The target was the assimilatory nitrite reductase [NAD(P)H] small subunit from Nitrospirota.

Target sequence: MEGFLCVAKVEEIPPGQVKLVQVNERAIAVFNVDGRFHAIYNECPHEGGPLHKGRLKGHVVSCPWHDLAFDVRNGQGTDGGGYCVGSYDVRVEDGQIFVGGRRRV

Starting minibinder sequence: GLPPFEPNENYEVTDREFEKLVKFARRDIRRGQARFALMKLYYLLRDPRFRNTREVREIYRELKRRYPAEFRRYGPPQ

Modelled complex:
Amino acid sequence: MEGFLCVAKVEEIPPGQVKLVQVNERAIAVFNVDGRFHAIYNECPHEGGPLHKGRLKGHVVSCPWHDLAFDVRNGQGTDGGGYCVGSYDVRVEDGQIFVGGRRRV
Amino acid sequence: GLPPFEPNENYEVTDREFEKLVKFARRDIRRGQARFALMKLYYLLRDPRFRNTREVREIYRELKRRYPAEFRRYGPPQ
Repeated sequence: MEGFLCVAKVEEIPPGQVKLVQVNERAIAVFNVDGRFHAIYNECPHEGGPLHKGRLKGHVVSCPWHDLAFDVRNGQGTDGGGYCVGSYDVRVEDGQIFVGGRRRV
Repeated sequence: GLPPFEPNENYEVTDREFEKLVKFARRDIRRGQARFALMKLYYLLRDPRFRNTREVREIYRELKRRYPAEFRRYGPPQ
């Protein structure tokens, strides 16, 4: 798992929950959606609002400051406004969550 | 009308976030983005450390004065 860092144990992030982690000095939000983990950059592109403090509904998190919504699986905005955030590969091995490099857009 | 704002009930404002929320709520008011300012005001009013500050009281008053229809629709419960 070159380029992956262990950021949490699976039990630290129950289904429907999120954890803010630091990966190479970047703030990354790791979401558990029905037992699957997804990682996106935590700062909303509009004003830097904290996405890990947003409302998660299915795979969609909404920024608490502007209600801009992003699919946590790929970082794409769901509102048609052209916003996106970086997304990151996630792997789970032996009950541990690893976050890898930023996915290319 | 538009769907109501659905807040994150567990959001607690930090001191650094307070400064940004005030800054950006004021910008929202200047730009006519009353709904976004009201969303930020919601979190500021929930926190006893911030709700009685001069900054928050001014934002409340400005939104109520300048955007009364939006304030009634999206603003805090009375």

All structures and binding changes came from computational modelling of the interface, and none was measured.

## Trial 1: Leu21 to Arg

After substitution of Leu21 to Arg, the binder was predicted to bind far more loosely than its parent, the starting design. Leu21, in helix 1, had rested against target Trp65, and the variant could not be placed reliably on the target. A long, charged side chain probably suited this hydrophobic contact poorly.

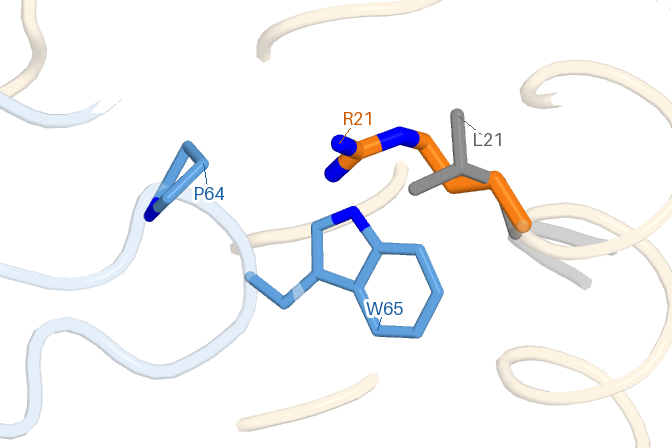
Leu21 to Arg beside target Pro64 and Trp65, with the old side chain in gray, the new one in orange and target residues in blue. Dashes in these pictures mark polar contacts in a single prediction; only those that persist from model to model count as bonds in the text.

## Trial 2: Leu21 to Pro, Arg27 to Ala

For Leu21 to Pro with Arg27 to Ala, the prediction was worse binding. No dependable complex emerged. Proline may have distorted helix 1 where it met target Trp65, while alanine could not replace the salt bridge from Arg27 to target Glu47. Either substitution could have been responsible.

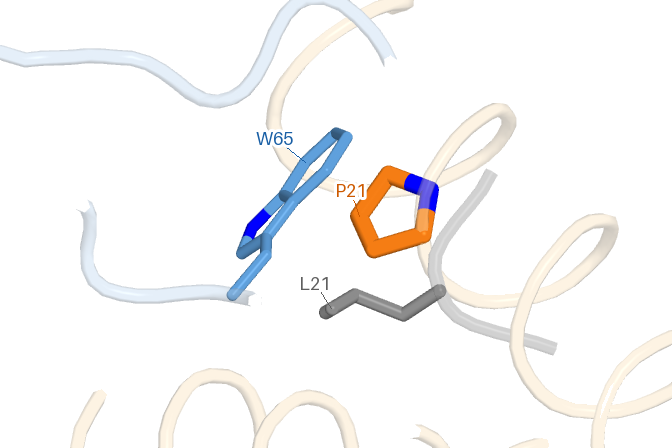
Leu21 to Pro beside target Trp65.

## Trial 3: Lys20 to Asn, Leu21 to Asn

Lys20 to Asn with Leu21 to Asn seemed to diminish modelled affinity sharply. Both helix 1 residues had lain against target Trp65, and the variant's placement was uncertain. Short, polar asparagines would probably cover the indole ring less well than leucine and the hydrocarbon stem of lysine.

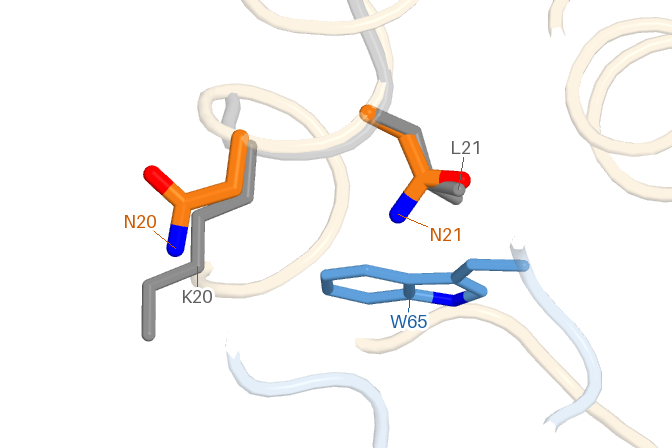
Lys20 to Asn and Leu21 to Asn near target Trp65, with the variant overlaid on the parent's pose.

## Trial 4: Phe36 to His

Binding was evaluated for Phe36 to His, which was predicted to help. This helix 2 position leaned on target His66 both before and after, so the contacts did not explain the gain. A smaller, more polar ring may have been a better neighbour for the target histidine. The variant became the parent.

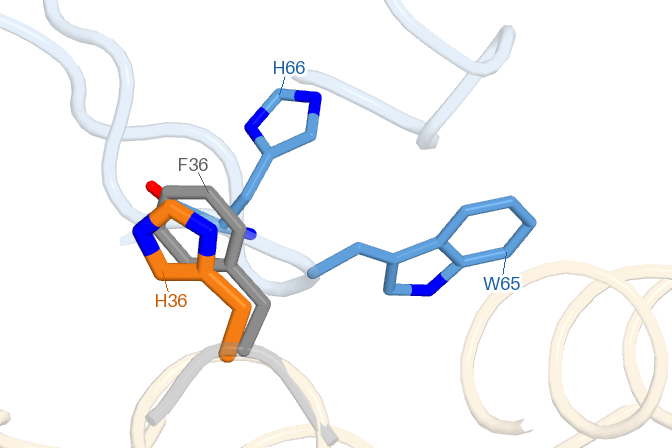
Phe36 to His beside target Trp65 and His66.

## Trial 5: Leu21 to Val, Lys40 to Ile

With the binder carrying Leu21 to Val and Lys40 to Ile, affinity was expected to fall steeply. Lys40, in helix 2, had paired with target Glu47 in the starting design, and had both touched target Trp65 and hydrogen-bonded to its backbone. Isoleucine could form neither polar interaction, and valine offered less reach toward Trp65. The variant had no convincing binding mode, and the two effects were not separated.

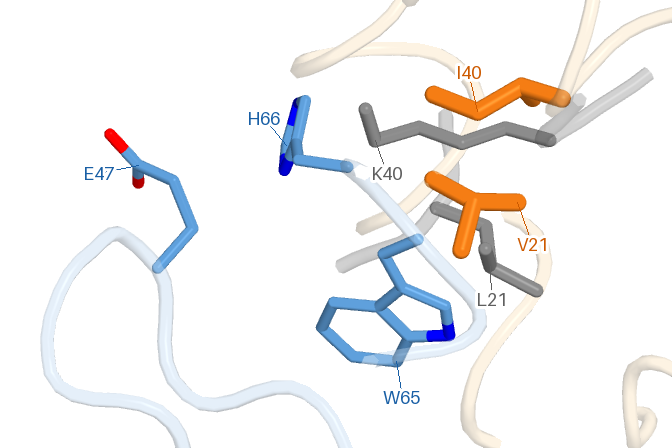
Leu21 to Val and Lys40 to Ile near target Glu47, Trp65 and His66.

## Trial 6: Phe24 to Tyr

After Phe24 to Tyr, the binder was predicted to bind about as before. In the parent, this helix 1 ring touched target Glu47 and Trp65, whereas tyrosine touched only Glu47. The added hydroxyl brought no evident benefit, and the parent was retained.

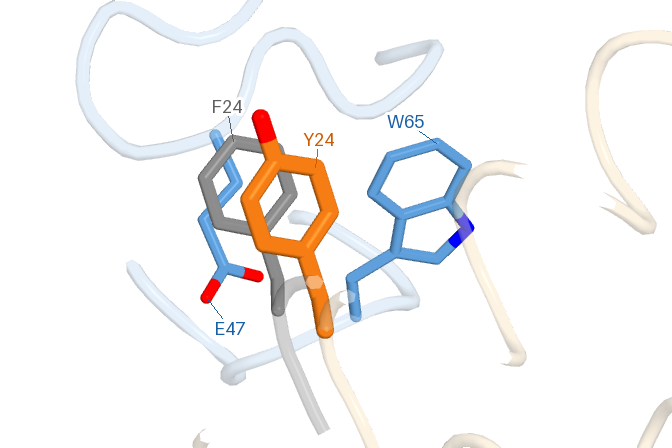
Phe24 to Tyr beside target Glu47 and Trp65.

## Trial 7: Phe24 to Val

For Phe24 to Val, the computed result was better binding. Valine kept the contact with target Trp65 and gave up that with Glu47. Binder Lys20 gained a hydrogen bond to the Glu47 backbone, and binder Asp28 exchanged an unfavorable approach to that acidic residue for a hydrogen bond to target His66. Farther away, binder Pro3 met target Asp67, while binder Asn8 and Glu17 lost their packing against target Lys53 and Trp65, respectively. Removing the bulky ring may have let helix 1 settle more favorably. This variant became the parent.

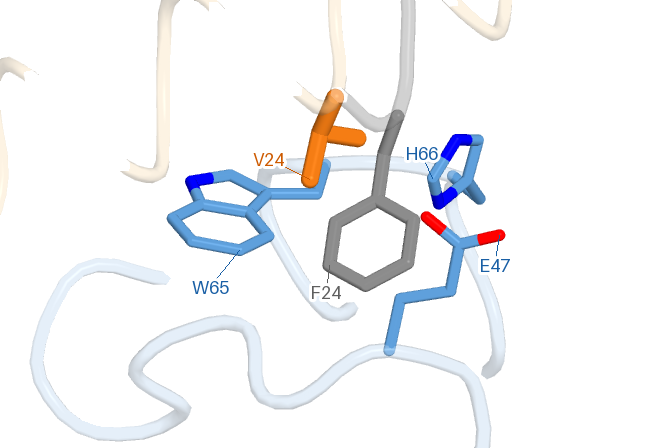
Phe24 to Val beside target Glu47, Trp65 and His66.

## Trial 8: Leu21 to His, Arg27 to Ile

Leu21 to His with Arg27 to Ile appeared to reduce predicted affinity greatly. The complex could not be modelled with confidence. Within helix 1, a polar ring replaced the leucine facing target Trp65, and isoleucine removed a positive charge facing target Glu47. Both changes plausibly contributed.

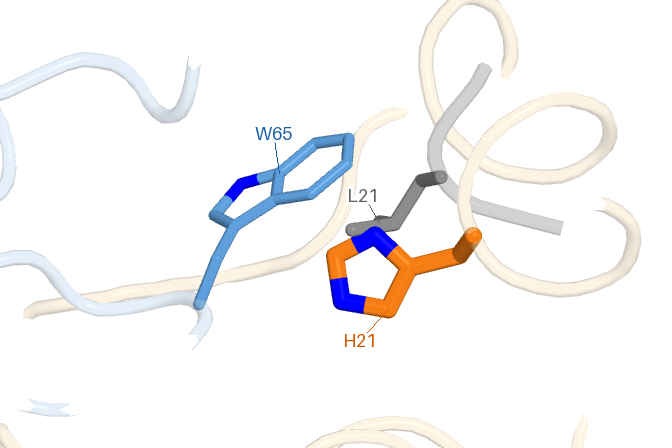
Leu21 to His beside target Trp65.

## Trial 9: Lys20 to Val

Binding was computed for Lys20 to Val, which hurt it severely. Valine still touched target Trp65 from helix 1, but the hydrogen bond to the backbone of target Glu47 was gone. This suggested that lysine's reach and terminal amine mattered, and that nonpolar contact alone was insufficient.

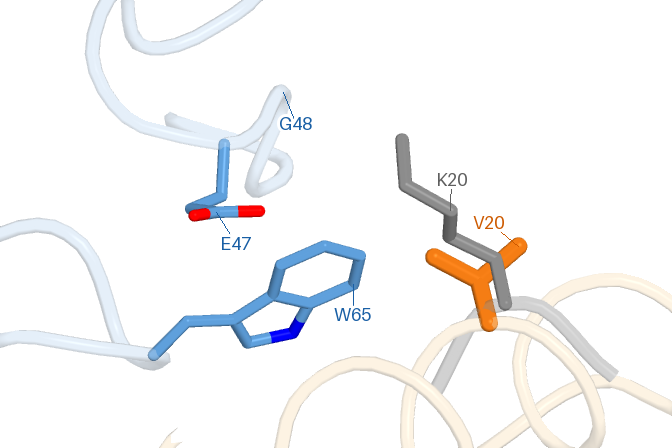
Lys20 to Val near target Glu47, Gly48 and Trp65.

## Trial 10: Glu17 to Leu

With Glu17 to Leu in the binder, affinity was expected to drop markedly. Glu17, in helix 1, had formed a salt bridge with target Lys53, which leucine could not sustain. Losing that charge pair was a likely cause, although no trustworthy structure of the complex was obtained.

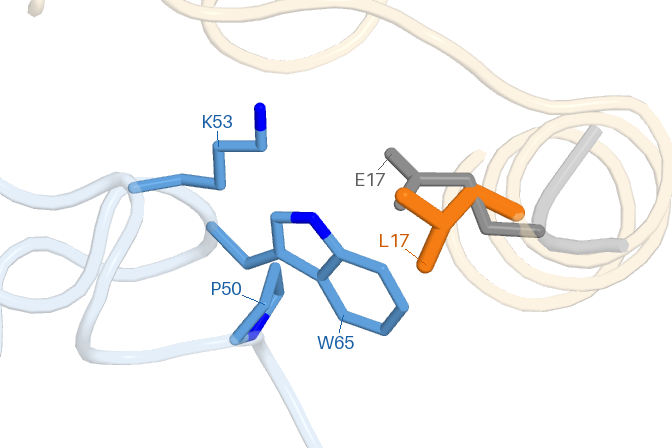
Glu17 to Leu near target Pro50, Lys53 and Trp65.

## Trial 11: Glu12 to Gln, Arg27 to Glu

After Glu12 to Gln and Arg27 to Glu, the binder was predicted to bind much more loosely, and its position on the target was unresolved. Loop residue Glu12 had hydrogen-bonded to target Lys53 through its own backbone, as glutamine could in principle also do. The charge reversal at position 27 was the likelier cause, since it would turn attraction to target Glu47 into repulsion, but it was not tested alone.

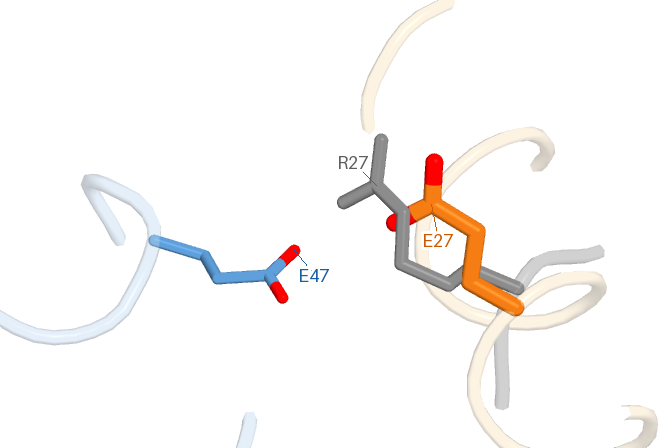
Arg27 to Glu beside target Glu47.

## Trial 12: Asn8 to Glu, Met39 to Lys

For Asn8 to Glu with Met39 to Lys, the prediction was improved binding. In the binder's N-terminal loop, position 8 traded a hydrogen bond to the backbone of target Lys53 for packing and a salt bridge with target Arg55. In helix 2, Met39 had only grazed target Pro64, whereas lysine formed a salt bridge with target Asp67. Binder Val24 also gained contact with target Glu47. Each new charge complemented a residue on a target strand, though their separate contributions were unknown. Both substitutions were carried forward.

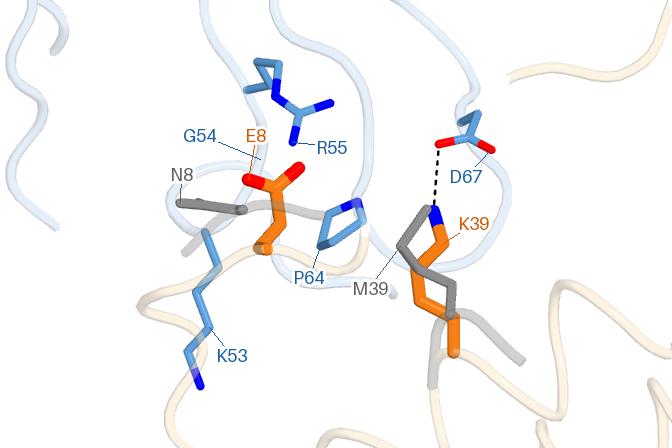
Asn8 to Glu and Met39 to Lys near target Lys53, Gly54, Arg55, Pro64 and Asp67.

## Trial 13: Val24 to Phe

Reverting Val24 to Phe seemed to diminish computed affinity. The ring touched target Glu47 but not Trp65. Glu47 lost its backbone hydrogen bond with binder Lys20, its packing with Arg27 and its salt bridge with Arg31, and again lay near the like charge of binder Asp28. New bonds from binder Lys39 to the target Pro64 backbone and from binder Lys40 to Glu47 apparently did not compensate. As in trial 7, a small side chain seemed to fit better.

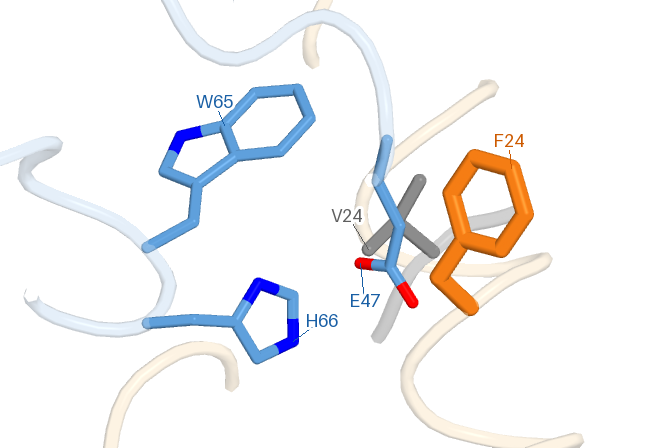
Val24 to Phe beside target Glu47, Trp65 and His66.

## Trial 14: Glu6 to Ala, Thr53 to Val

Binding was evaluated for Glu6 to Ala with Thr53 to Val, which together were predicted to help. Both lay in binder loops. Alanine gave up a salt bridge with target Arg55 and only brushed that residue, while binder position 53 had no persistent target contact in either form. The contacts did not account for the gain, and neither substitution could be credited alone. The variant became the parent.

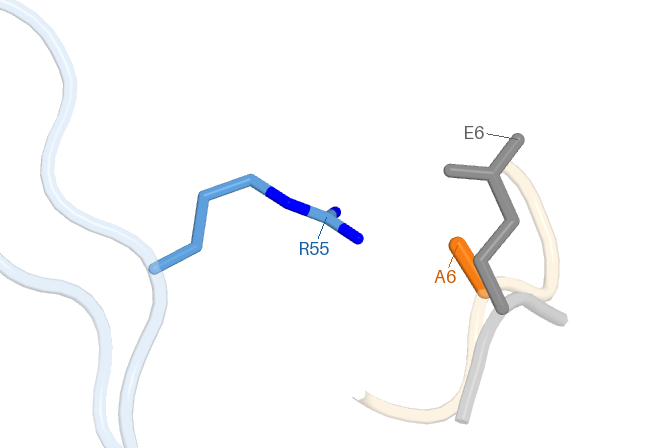
Glu6 to Ala beside target Arg55.

## Trial 15: Tyr11 to Ser

With the binder carrying Tyr11 to Ser, affinity was expected to fall sharply. This loop tyrosine had nestled against target Pro50, Lys53, Pro64 and Trp65, and hydrogen-bonded to Trp65. Serine was probably too small to span that surface, and no well-defined complex was predicted.

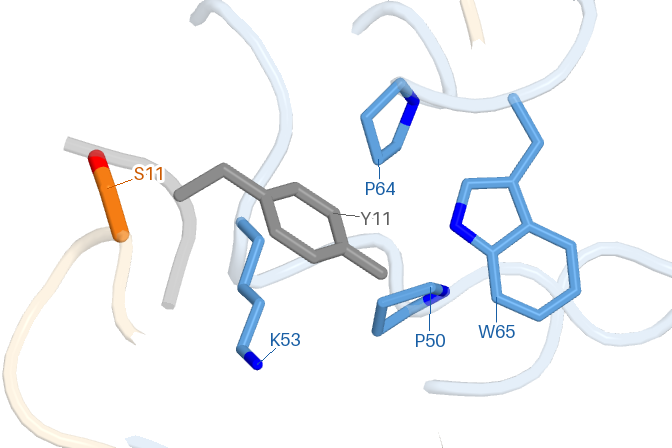
Tyr11 to Ser near target Pro50, Lys53, Pro64 and Trp65.

## Trial 16: Lys39 to Asn

After Lys39 to Asn, the binder was predicted to bind more loosely. Lysine had reached from helix 2 to form a salt bridge with target Asp67 and a hydrogen bond to the target Pro64 backbone. The shorter, neutral asparagine made no lasting contact, which supported a role for length and positive charge here.

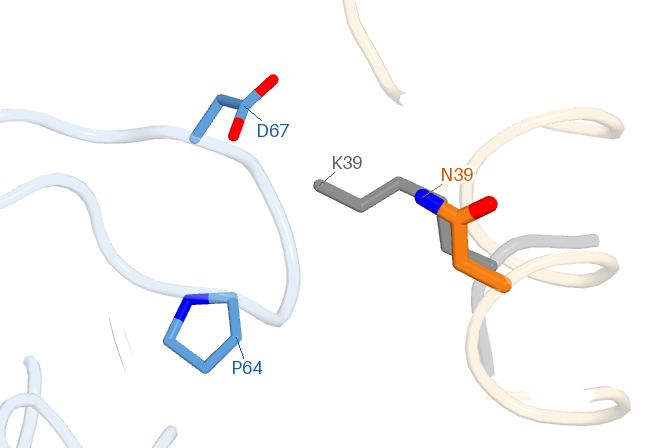
Lys39 to Asn near target Pro64 and Asp67.

## Trial 17: Glu8 to Lys, Tyr11 to Trp

For Glu8 to Lys with Tyr11 to Trp, the computed result was much worse binding. The variant could not be positioned with any certainty. Lysine put a like charge where the binder loop had paired with target Arg55, and tryptophan may have been too bulky for the tyrosine site, besides lacking its hydroxyl. The trial did not distinguish these explanations.

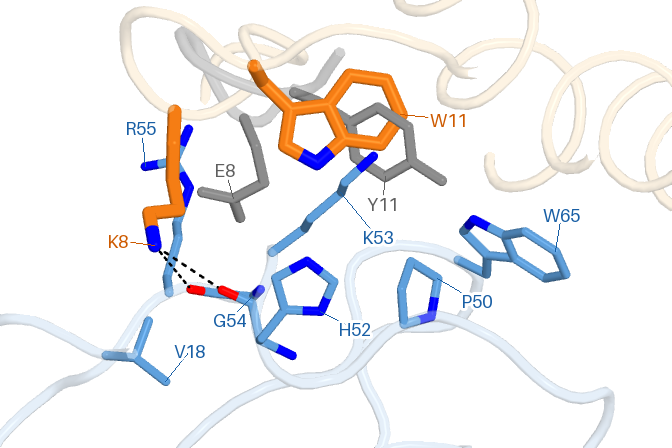
Glu8 to Lys and Tyr11 to Trp with target Val18, Pro50, His52, Lys53, Gly54, Arg55 and Trp65.

## Final design and target preferences

The best design came from trial 14 and combined Glu6 to Ala, Asn8 to Glu, Phe24 to Val, Phe36 to His, Met39 to Lys and Thr53 to Val. Its interface was modelled with confidence, and it was predicted to bind far better than the starting design.

Final sequence: GLPPFAPEENYEVTDREFEKLVKVARRDIRRGQARHALKKLYYLLRDPRFRNVREVREIYRELKRRYPAEFRRYGPPQ

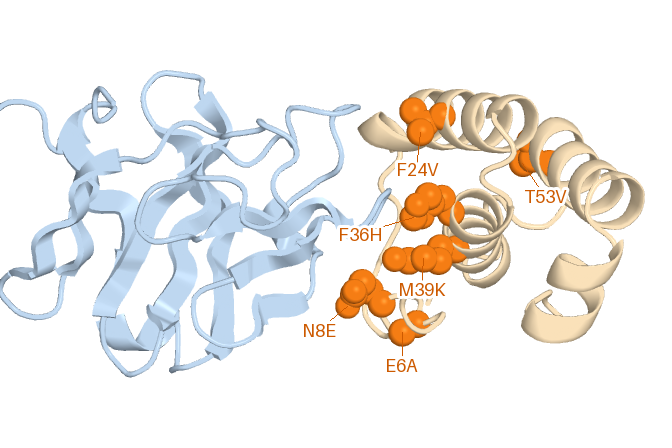
The final complex, with the target in pale blue, the binder in pale orange and side chains that differ from the start as orange spheres.

The predictions favored a binder that surrounded target Trp65 with tyrosine at position 11, leucine at 21, a compact valine at 24, and lysines at 20 and 40 that also reached the target backbone. Around this centre they favored complementary charges: binder Glu8 and Glu17 opposite target Arg55 and Lys53, binder Arg27 and Arg31 opposite target Glu47, and binder Lys39 opposite target Asp67. Beside target His66, which hydrogen-bonded to binder Asp28, histidine was preferred to phenylalanine at position 36. Not every salt bridge was needed, as that of binder Glu6 was lost in an improved variant.

The predictions disfavored an aromatic ring at binder position 24, a small residue at 11, and the neutral replacements tried at 17, 20 and 39. Every variant that replaced Leu21 or Arg27 also fared worse, although of these substitutions only Leu21 to Arg was tested alone.